# A minibinder for a STAS/SEC14 domain protein

A phenylalanine sits in a loop near the start of our target, a STAS/SEC14 domain-containing protein from Flavobacteriaceae, and side chains from two helices of a 78-residue minibinder gather around its ring. Nothing here is measured in a lab: structures and outcomes alike are computer predictions.

Target: MGLFHFYDIGNTDVYVFDDFLIKQVKEGAFINDEETELFVEIIKKHFDNKNFAFISNRINSYSVNPLVYTAAEKLPNLVAFAVITVDEKMREISIFENKFHNRPFNTFDNLSDAIYWVSEIIKDKNKTKSSDFLVD

Starting binder: SYKEVVIYLGLEYIKGSLTERQLRRRIRESPASIEELEELLEHYRGMDSSGFSEEQKRKLRKVIEILEEEIERRKRAQ

The predicted pose of the binder on its target:
């Protein structure tokens, strides 16, 4: 297990691990373009040359600019997206919001299950990338 | 794995979102092995805290103490 990092970027706490991060927005926050840039910079700093997963821990109520996800969604090494919520309505909204994305998505009611799931996706995607070994 | 959950809990305590009593309870009840807790202890000891406030640095030392105490308690129970 490598080092872990923590960032408080204003309205959001970011917990960075070896191949995934947890994003936890503070109660009542509105996520703007400036925080989006900081968040993308953290991702690039820690995951530049490896697959990673994004866990959104939705324990608080907040608002987000719909365009916030555009830069992160275009990162080719984002291989899984998970949402943690115990609120059934938030779960349904999360599922609807993510139906049109072309990558693994799931929801959970606890952190352990989310971490396990993203870890299995990352492991699987890393096996596929190792096929570069066959170019000779 | 249980390691990342315990790391998350320690960080929640450091930022003030979890009390010391809650942290102790969650670590005591963790299914992590003694070996896994020792690995976590190593990670907390090596954590870069240069961006932490003085209160957060004090709480980091407390997390280390709590892990040390729980590891010792489990070893004595063997």
């Amino acid at each position: 297990m490598g080092l872990f990092h923590f960032y408080d970027i204003g309205n959001t706490d970011v917990y960075v691990f070896d191949d995934f991060l947890i994003k936890q927005v503070k109660e009542g926050a509105f996520i703007n373009d400036e925080e989006t840039e900081l968040f993308v910079e953290i991702i690039k700093k820690h995951f530049d040359n490896k697959n990673f997963a994004f866990i959104s821990n939705r324990i608080n109520s907040y608002s987000v600019n719909p365009l916030v996800y555009t830069a992160a969604e275009k990162l080719p090494n984002l291989v899984a997206f998970a949402v943690i919520t115990v609120d059934e309505k938030m779960r349904e909204i999360s599922i609807f919001e993510n139906k049109f994305h072309n990558r693994p998505f799931n929801t959970f009611d606890n952190l352990s299950d989310a971490i396990y799931w993203v870890s299995e996706i990352i492991k699987d995607k890393n096996k596929t990338k190792s096929s570069d070994f066959l170019v000779d | 794995s249980y390691k990342e959950v315990v790391i998350y809990l320690g960080l929640e305590y450091i930022k003030g979102s979890l009390t010391e009593r809650q942290l102790r309870r969650r670590i005591r009840e963790s299914p992590a092995s003694i070996e896994e807790l020792e690995e976590l202890l190593e990670h907390y000891r090596g954590m870069d805290s240069s961006g932490f406030s003085e209160e957060q640095k004090r709480k980091l030392r407390k997390v280390i103490e709590i892990l040390e105490e729980e590891i010792e308690r489990r070893k004595r129970a063997q």

That phenylalanine is target Phe4. The binder meets it with Ile7 and Leu11 from helix 1, His43 and Tyr44 from helix 3, and Met47 from a loop. Helix 1 also lies across the target's strands, where binder Tyr8, Glu12 and Lys15 make polar contacts.

1. As long as isoleucine 7 to tryptophan and histidine 43 to isoleucine are included, the binder is predicted to underperform the starting design. Both original residues rest on target Phe4, and Ile7 also touches target Phe17. The mutant has no reliable placement, so its contacts are unknown. Tryptophan may be too bulky, but either mutation could be responsible.

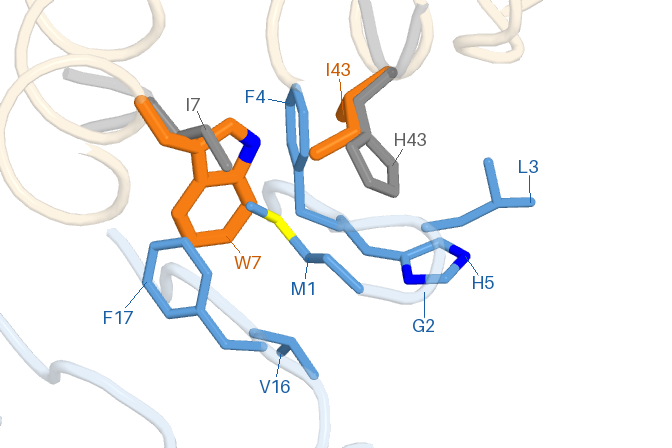
Isoleucine 7 to tryptophan and histidine 43 to isoleucine, overlaid on the earlier pose near target Phe4 and Phe17, with old side chains gray, new ones orange and target residues blue. The close-ups each come from a single predicted structure, whose polar contacts are dashed; some don't hold up in repeat predictions, and the text doesn't count them.

2. With leucine 11 to tyrosine and glutamate 12 to phenylalanine applied, predicted binding is reduced. Leu11 nestles among target Phe4, Phe6 and Tyr15, while Glu12 hydrogen-bonds to that tyrosine. The new arrangement is uncertain, but burying a hydroxyl or losing the hydrogen bond could be costly.

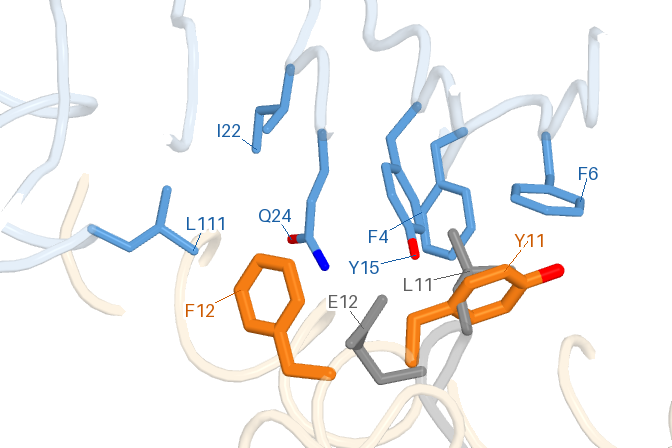
Leucine 11 to tyrosine and glutamate 12 to phenylalanine, beside target Phe4, Phe6 and Tyr15.

3. Isoleucine 7 to alanine with histidine 43 to phenylalanine: a probable wash. Alanine keeps target Phe4 but loses Phe17, and binder Met47 slips off Phe4. The new ring at 43 touches target Gly2 and Leu3 as well as Phe4, so gains and losses may cancel. The starting design stays.

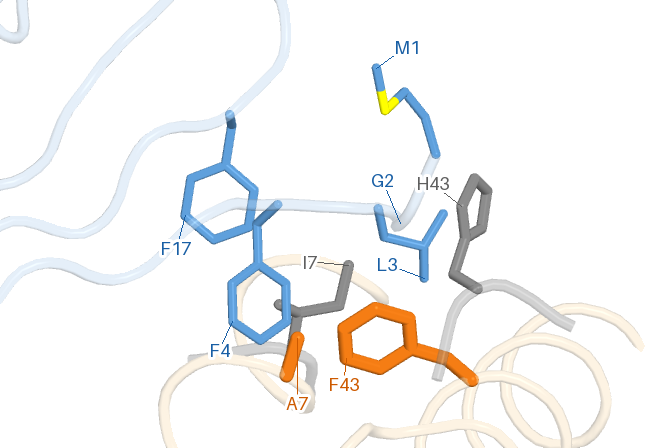
Isoleucine 7 to alanine and histidine 43 to phenylalanine, with target Gly2, Leu3, Phe4 and Phe17.

4. Try glutamate 4 to aspartate with lysine 15 to glutamine, and modelled binding drops. Binder Glu4 leans on target Phe17 and Phe20, and Lys15 forms a salt bridge with target Asp13. No dependable pose emerges, though aspartate's shorter reach and glutamine's lack of charge are both plausible causes.

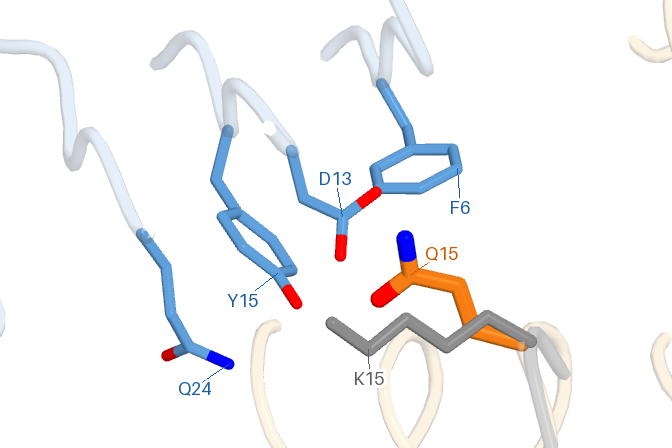
Lysine 15 to glutamine, overlaid on the earlier pose near target Phe6, Asp13 and Tyr15.

5. The glutamate 4 to tyrosine mutant's predicted affinity rises above that of the starting design. Tyrosine keeps the contacts with target Phe17 and Phe20 and adds Ile115. An aromatic ring likely suits this greasy patch better than a carboxylate does. This becomes the best design so far, and Tyr4 carries forward.

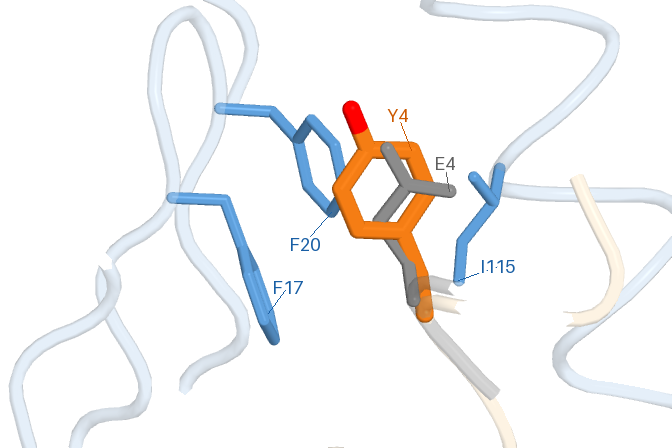
Glutamate 4 to tyrosine, with target Phe17, Phe20 and Ile115.

6. Glutamate 12 to tyrosine plus lysine 15 to histidine yields a binder expected to grip far less firmly than the best design so far. Glu12 hydrogen-bonds to target Tyr15 and Gln24, and Lys15 pairs with target Asp13. The replacements cannot be placed with confidence, but a bulky ring and a mostly neutral histidine probably disrupt this polar network.

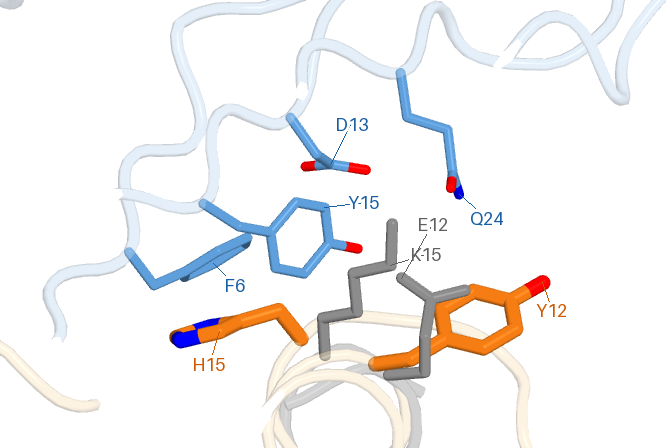
Glutamate 12 to tyrosine and lysine 15 to histidine, overlaid on the earlier pose near target Asp13, Tyr15 and Gln24.

7. As long as it carries isoleucine 7 to leucine and glutamate 39 to valine, the binder is predicted to fall far behind the best design so far. Ile7 touches target Phe4 and Phe17, while Glu39, on helix 3, touches target Met1. With two mutations and an uncertain pose, this mutant alone cannot assign blame.

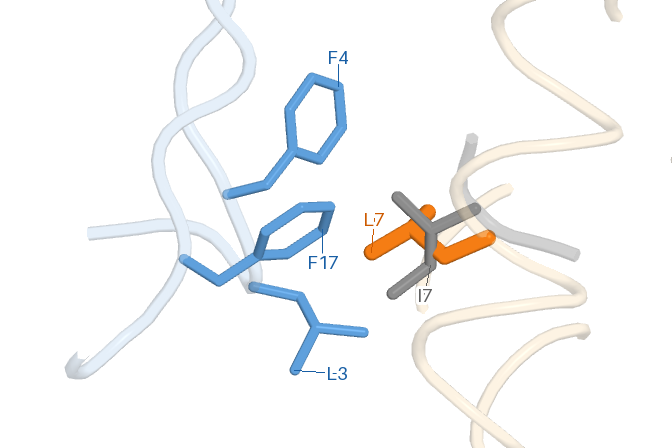
Isoleucine 7 to leucine, with target Leu3, Phe4 and Phe17.

8. With glutamate 12 to isoleucine applied, computed binding is sharply reduced, and the pose is unresolved. Glu12 sits near target Asp13, another negative charge, so removing it might look helpful. Its hydrogen bonds to target Tyr15 and Gln24, which isoleucine's side chain cannot make, apparently outweigh that repulsion.

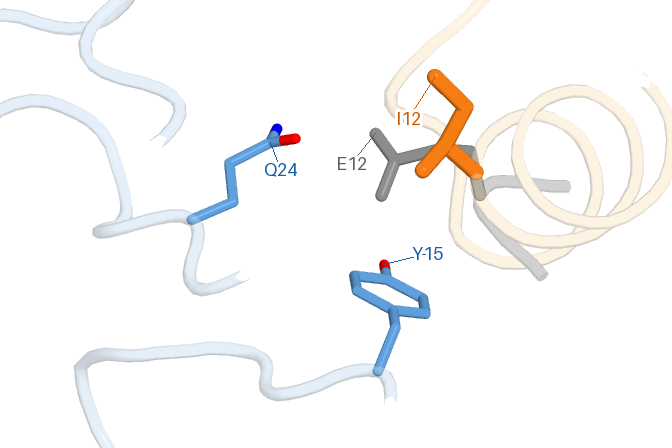
Glutamate 12 to isoleucine, beside target Tyr15 and Gln24.

9. Lysine 15 to threonine: a predicted impairment. Lysine lies against target Phe6, hydrogen-bonds to Tyr15 and forms the salt bridge with Asp13. Threonine's contacts are unclear, but it is probably too short for these jobs, and it has no charge to offer.

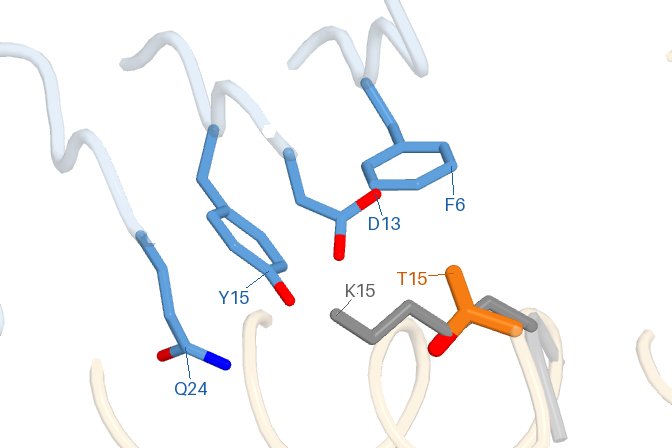
Lysine 15 to threonine, overlaid on the earlier pose near target Phe6, Asp13 and Tyr15.

10. Try isoleucine 7 to leucine alone, and modelled binding drops steeply, so mutant 7 did not need its valine to suffer. Leucine matches isoleucine in size but branches one carbon farther out, which may fit poorly against target Phe4 and Phe17. There is no trustworthy pose to confirm this.

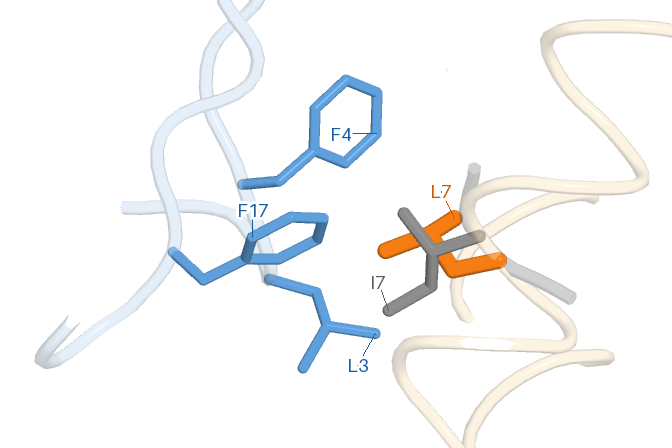
Isoleucine 7 to leucine, near target Leu3, Phe4 and Phe17.

11. For the mutant combining tyrosine 4 to isoleucine and histidine 43 to valine, predicted affinity sinks below the best design so far. Tyr4 covers target Phe17, Phe20 and Ile115, and His43 lies along target Gly2, Leu3 and Phe4. The smaller, branched replacements may cover less surface, although their placement is uncertain.

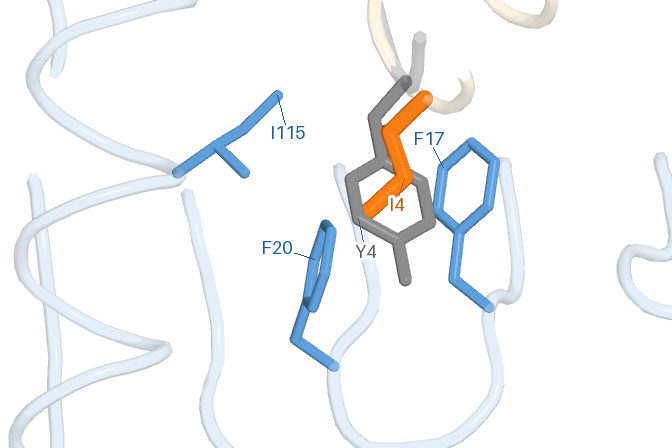
Tyrosine 4 to isoleucine, with target Phe17, Phe20 and Ile115.

12. Serine 1 to threonine plus glutamate 12 to methionine yields a binder predicted to hold on far less firmly, with no settled pose. Ser1, at the binder's tip, only grazes target Ile115. Given mutant 8, the likelier cause is losing Glu12's hydrogen bonds to target Tyr15 and Gln24.

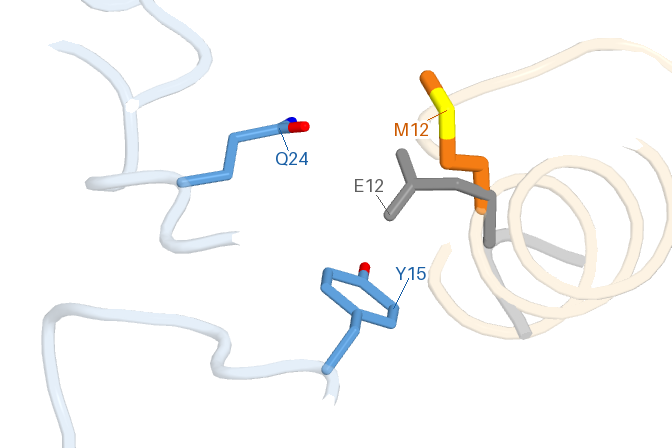
Glutamate 12 to methionine, beside target Tyr15 and Gln24.

13. As long as isoleucine 7 to methionine and glutamate 12 to serine are present, the binder is expected to trail the best design so far by a wide margin. Methionine changes the shape facing target Phe4 and Phe17, and serine may be too short to bridge target Tyr15 and Gln24. The new contacts are unknown, and either mutation could be at fault.

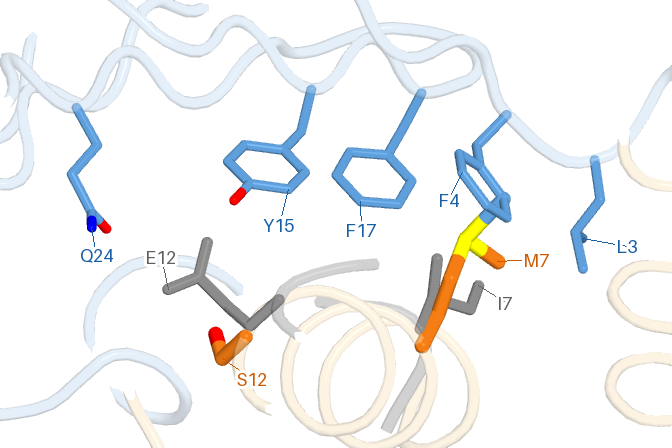
Isoleucine 7 to methionine and glutamate 12 to serine, with target Phe4, Tyr15, Phe17 and Gln24.

14. With tyrosine 8 to phenylalanine and leucine 11 to methionine applied, predicted binding weakens. Position 8 loses the hydroxyl that bonds to target Gln24 and Asn57, while position 11 gains flexibility where leucine meets target Phe4, Phe6 and Tyr15. The pose is too doubtful to say which matters.

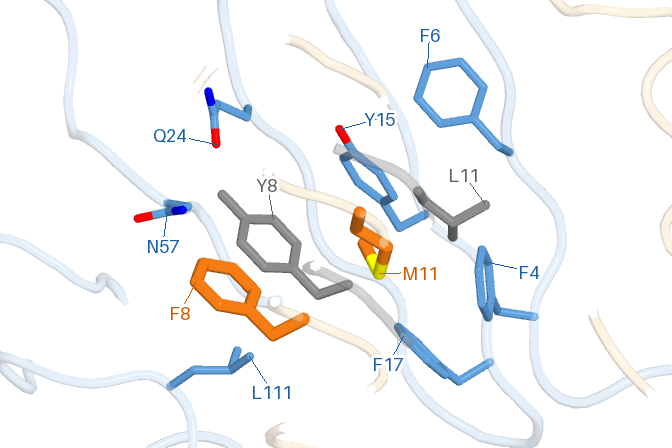
Tyrosine 8 to phenylalanine and leucine 11 to methionine, with target Phe4, Phe6, Tyr15, Gln24 and Asn57.

15. Leucine 11 to phenylalanine with leucine 40 to valine: a large predicted improvement. Phe11 meets the same target residues, Phe4, Phe6 and Tyr15, and may fill this aromatic cluster more fully. Position 40, on helix 3, makes no consistent target contact before or after, and binder Tyr44 leaves target Phe4. Neither mutation is tested alone, and both carry forward.

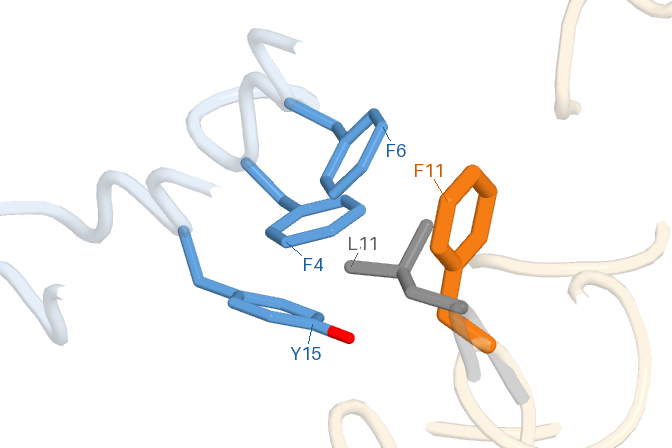
Leucine 11 to phenylalanine, with target Phe4, Phe6 and Tyr15.

16. Try isoleucine 7 to alanine with glutamate 39 to phenylalanine, and modelled binding rises steeply. Alanine keeps target Phe4 but gives up Phe17, and binder Met47 loses Phe4. Glu39 has no lasting contact in the preceding design, whereas Phe39 brushes target Leu3. Binder Lys3 and Val40 now reach that leucine too, and His43 gains target Gly2. Perhaps the pair lets the target's loop settle closer. Both mutations are kept.

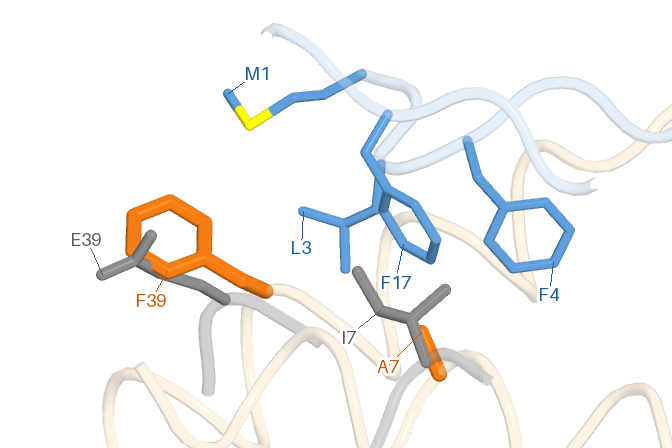
Isoleucine 7 to alanine and glutamate 39 to phenylalanine, with target Met1, Leu3, Phe4 and Phe17.

17. The tyrosine 8 to phenylalanine mutant's predicted affinity stays about level with the best design so far. The ring loses its hydrogen bonds to target Gln24 and Asn57 but keeps Tyr15 and Leu111 and adds Ile22, which may compensate. This casts suspicion on the methionine in mutant 14, though the surrounding design differs. Tyr8 stays.

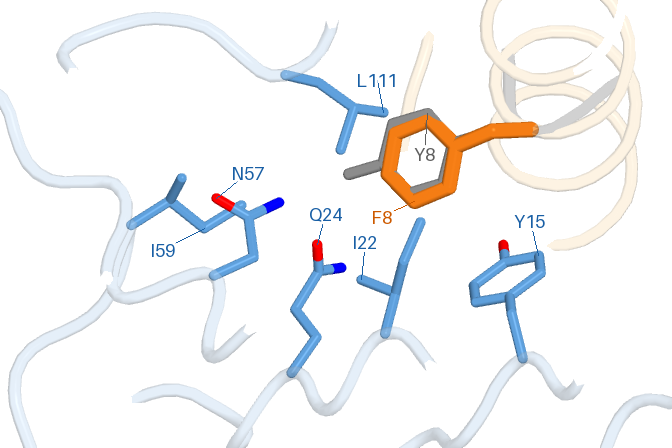
Tyrosine 8 to phenylalanine, with target Tyr15, Ile22, Gln24, Asn57 and Leu111.

The best design overall is mutant 16, which has a confidently modelled interface and is predicted to bind far better than the start. It differs from the start at Tyr4, Ala7, Phe11, Phe39 and Val40.

Final binder: SYKYVVAYLGFEYIKGSLTERQLRRRIRESPASIEELEFVLEHYRGMDSSGFSEEQKRKLRKVIEILEEEIERRKRAQ

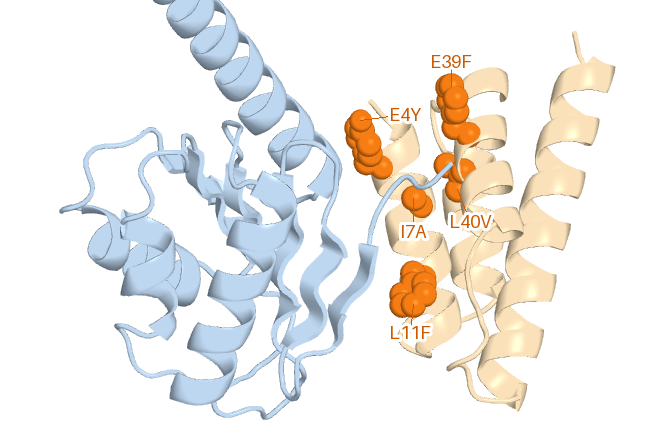
The final complex, with the target pale blue, the binder pale orange and side chains that differ from the start as orange spheres.

The predictions favor a binder whose first helix presents a row of aromatic rings: tyrosine at 4 for target Phe17, Phe20 and Ile115, tyrosine or phenylalanine at 8 for target Tyr15 and Leu111, and phenylalanine at 11 for target Phe4, Phe6 and Tyr15. Beside these, they favor glutamate at 12 for hydrogen bonds to target Tyr15 and Gln24, and lysine at 15 for target Asp13. Around the target's opening loop, the preferred combination is a small Ala7 with Phe39, Val40 and His43, the last hydrogen-bonding to the backbone of target Leu3. The support for Phe11 with Val40, and for Ala7 with Phe39, comes in pairs.

The predictions argue most directly against leucine at 7, isoleucine at 12 and threonine at 15. Every mutant that replaces Glu12 or Lys15 fares worse, so on this largely hydrophobic site they favor keeping those two charged side chains.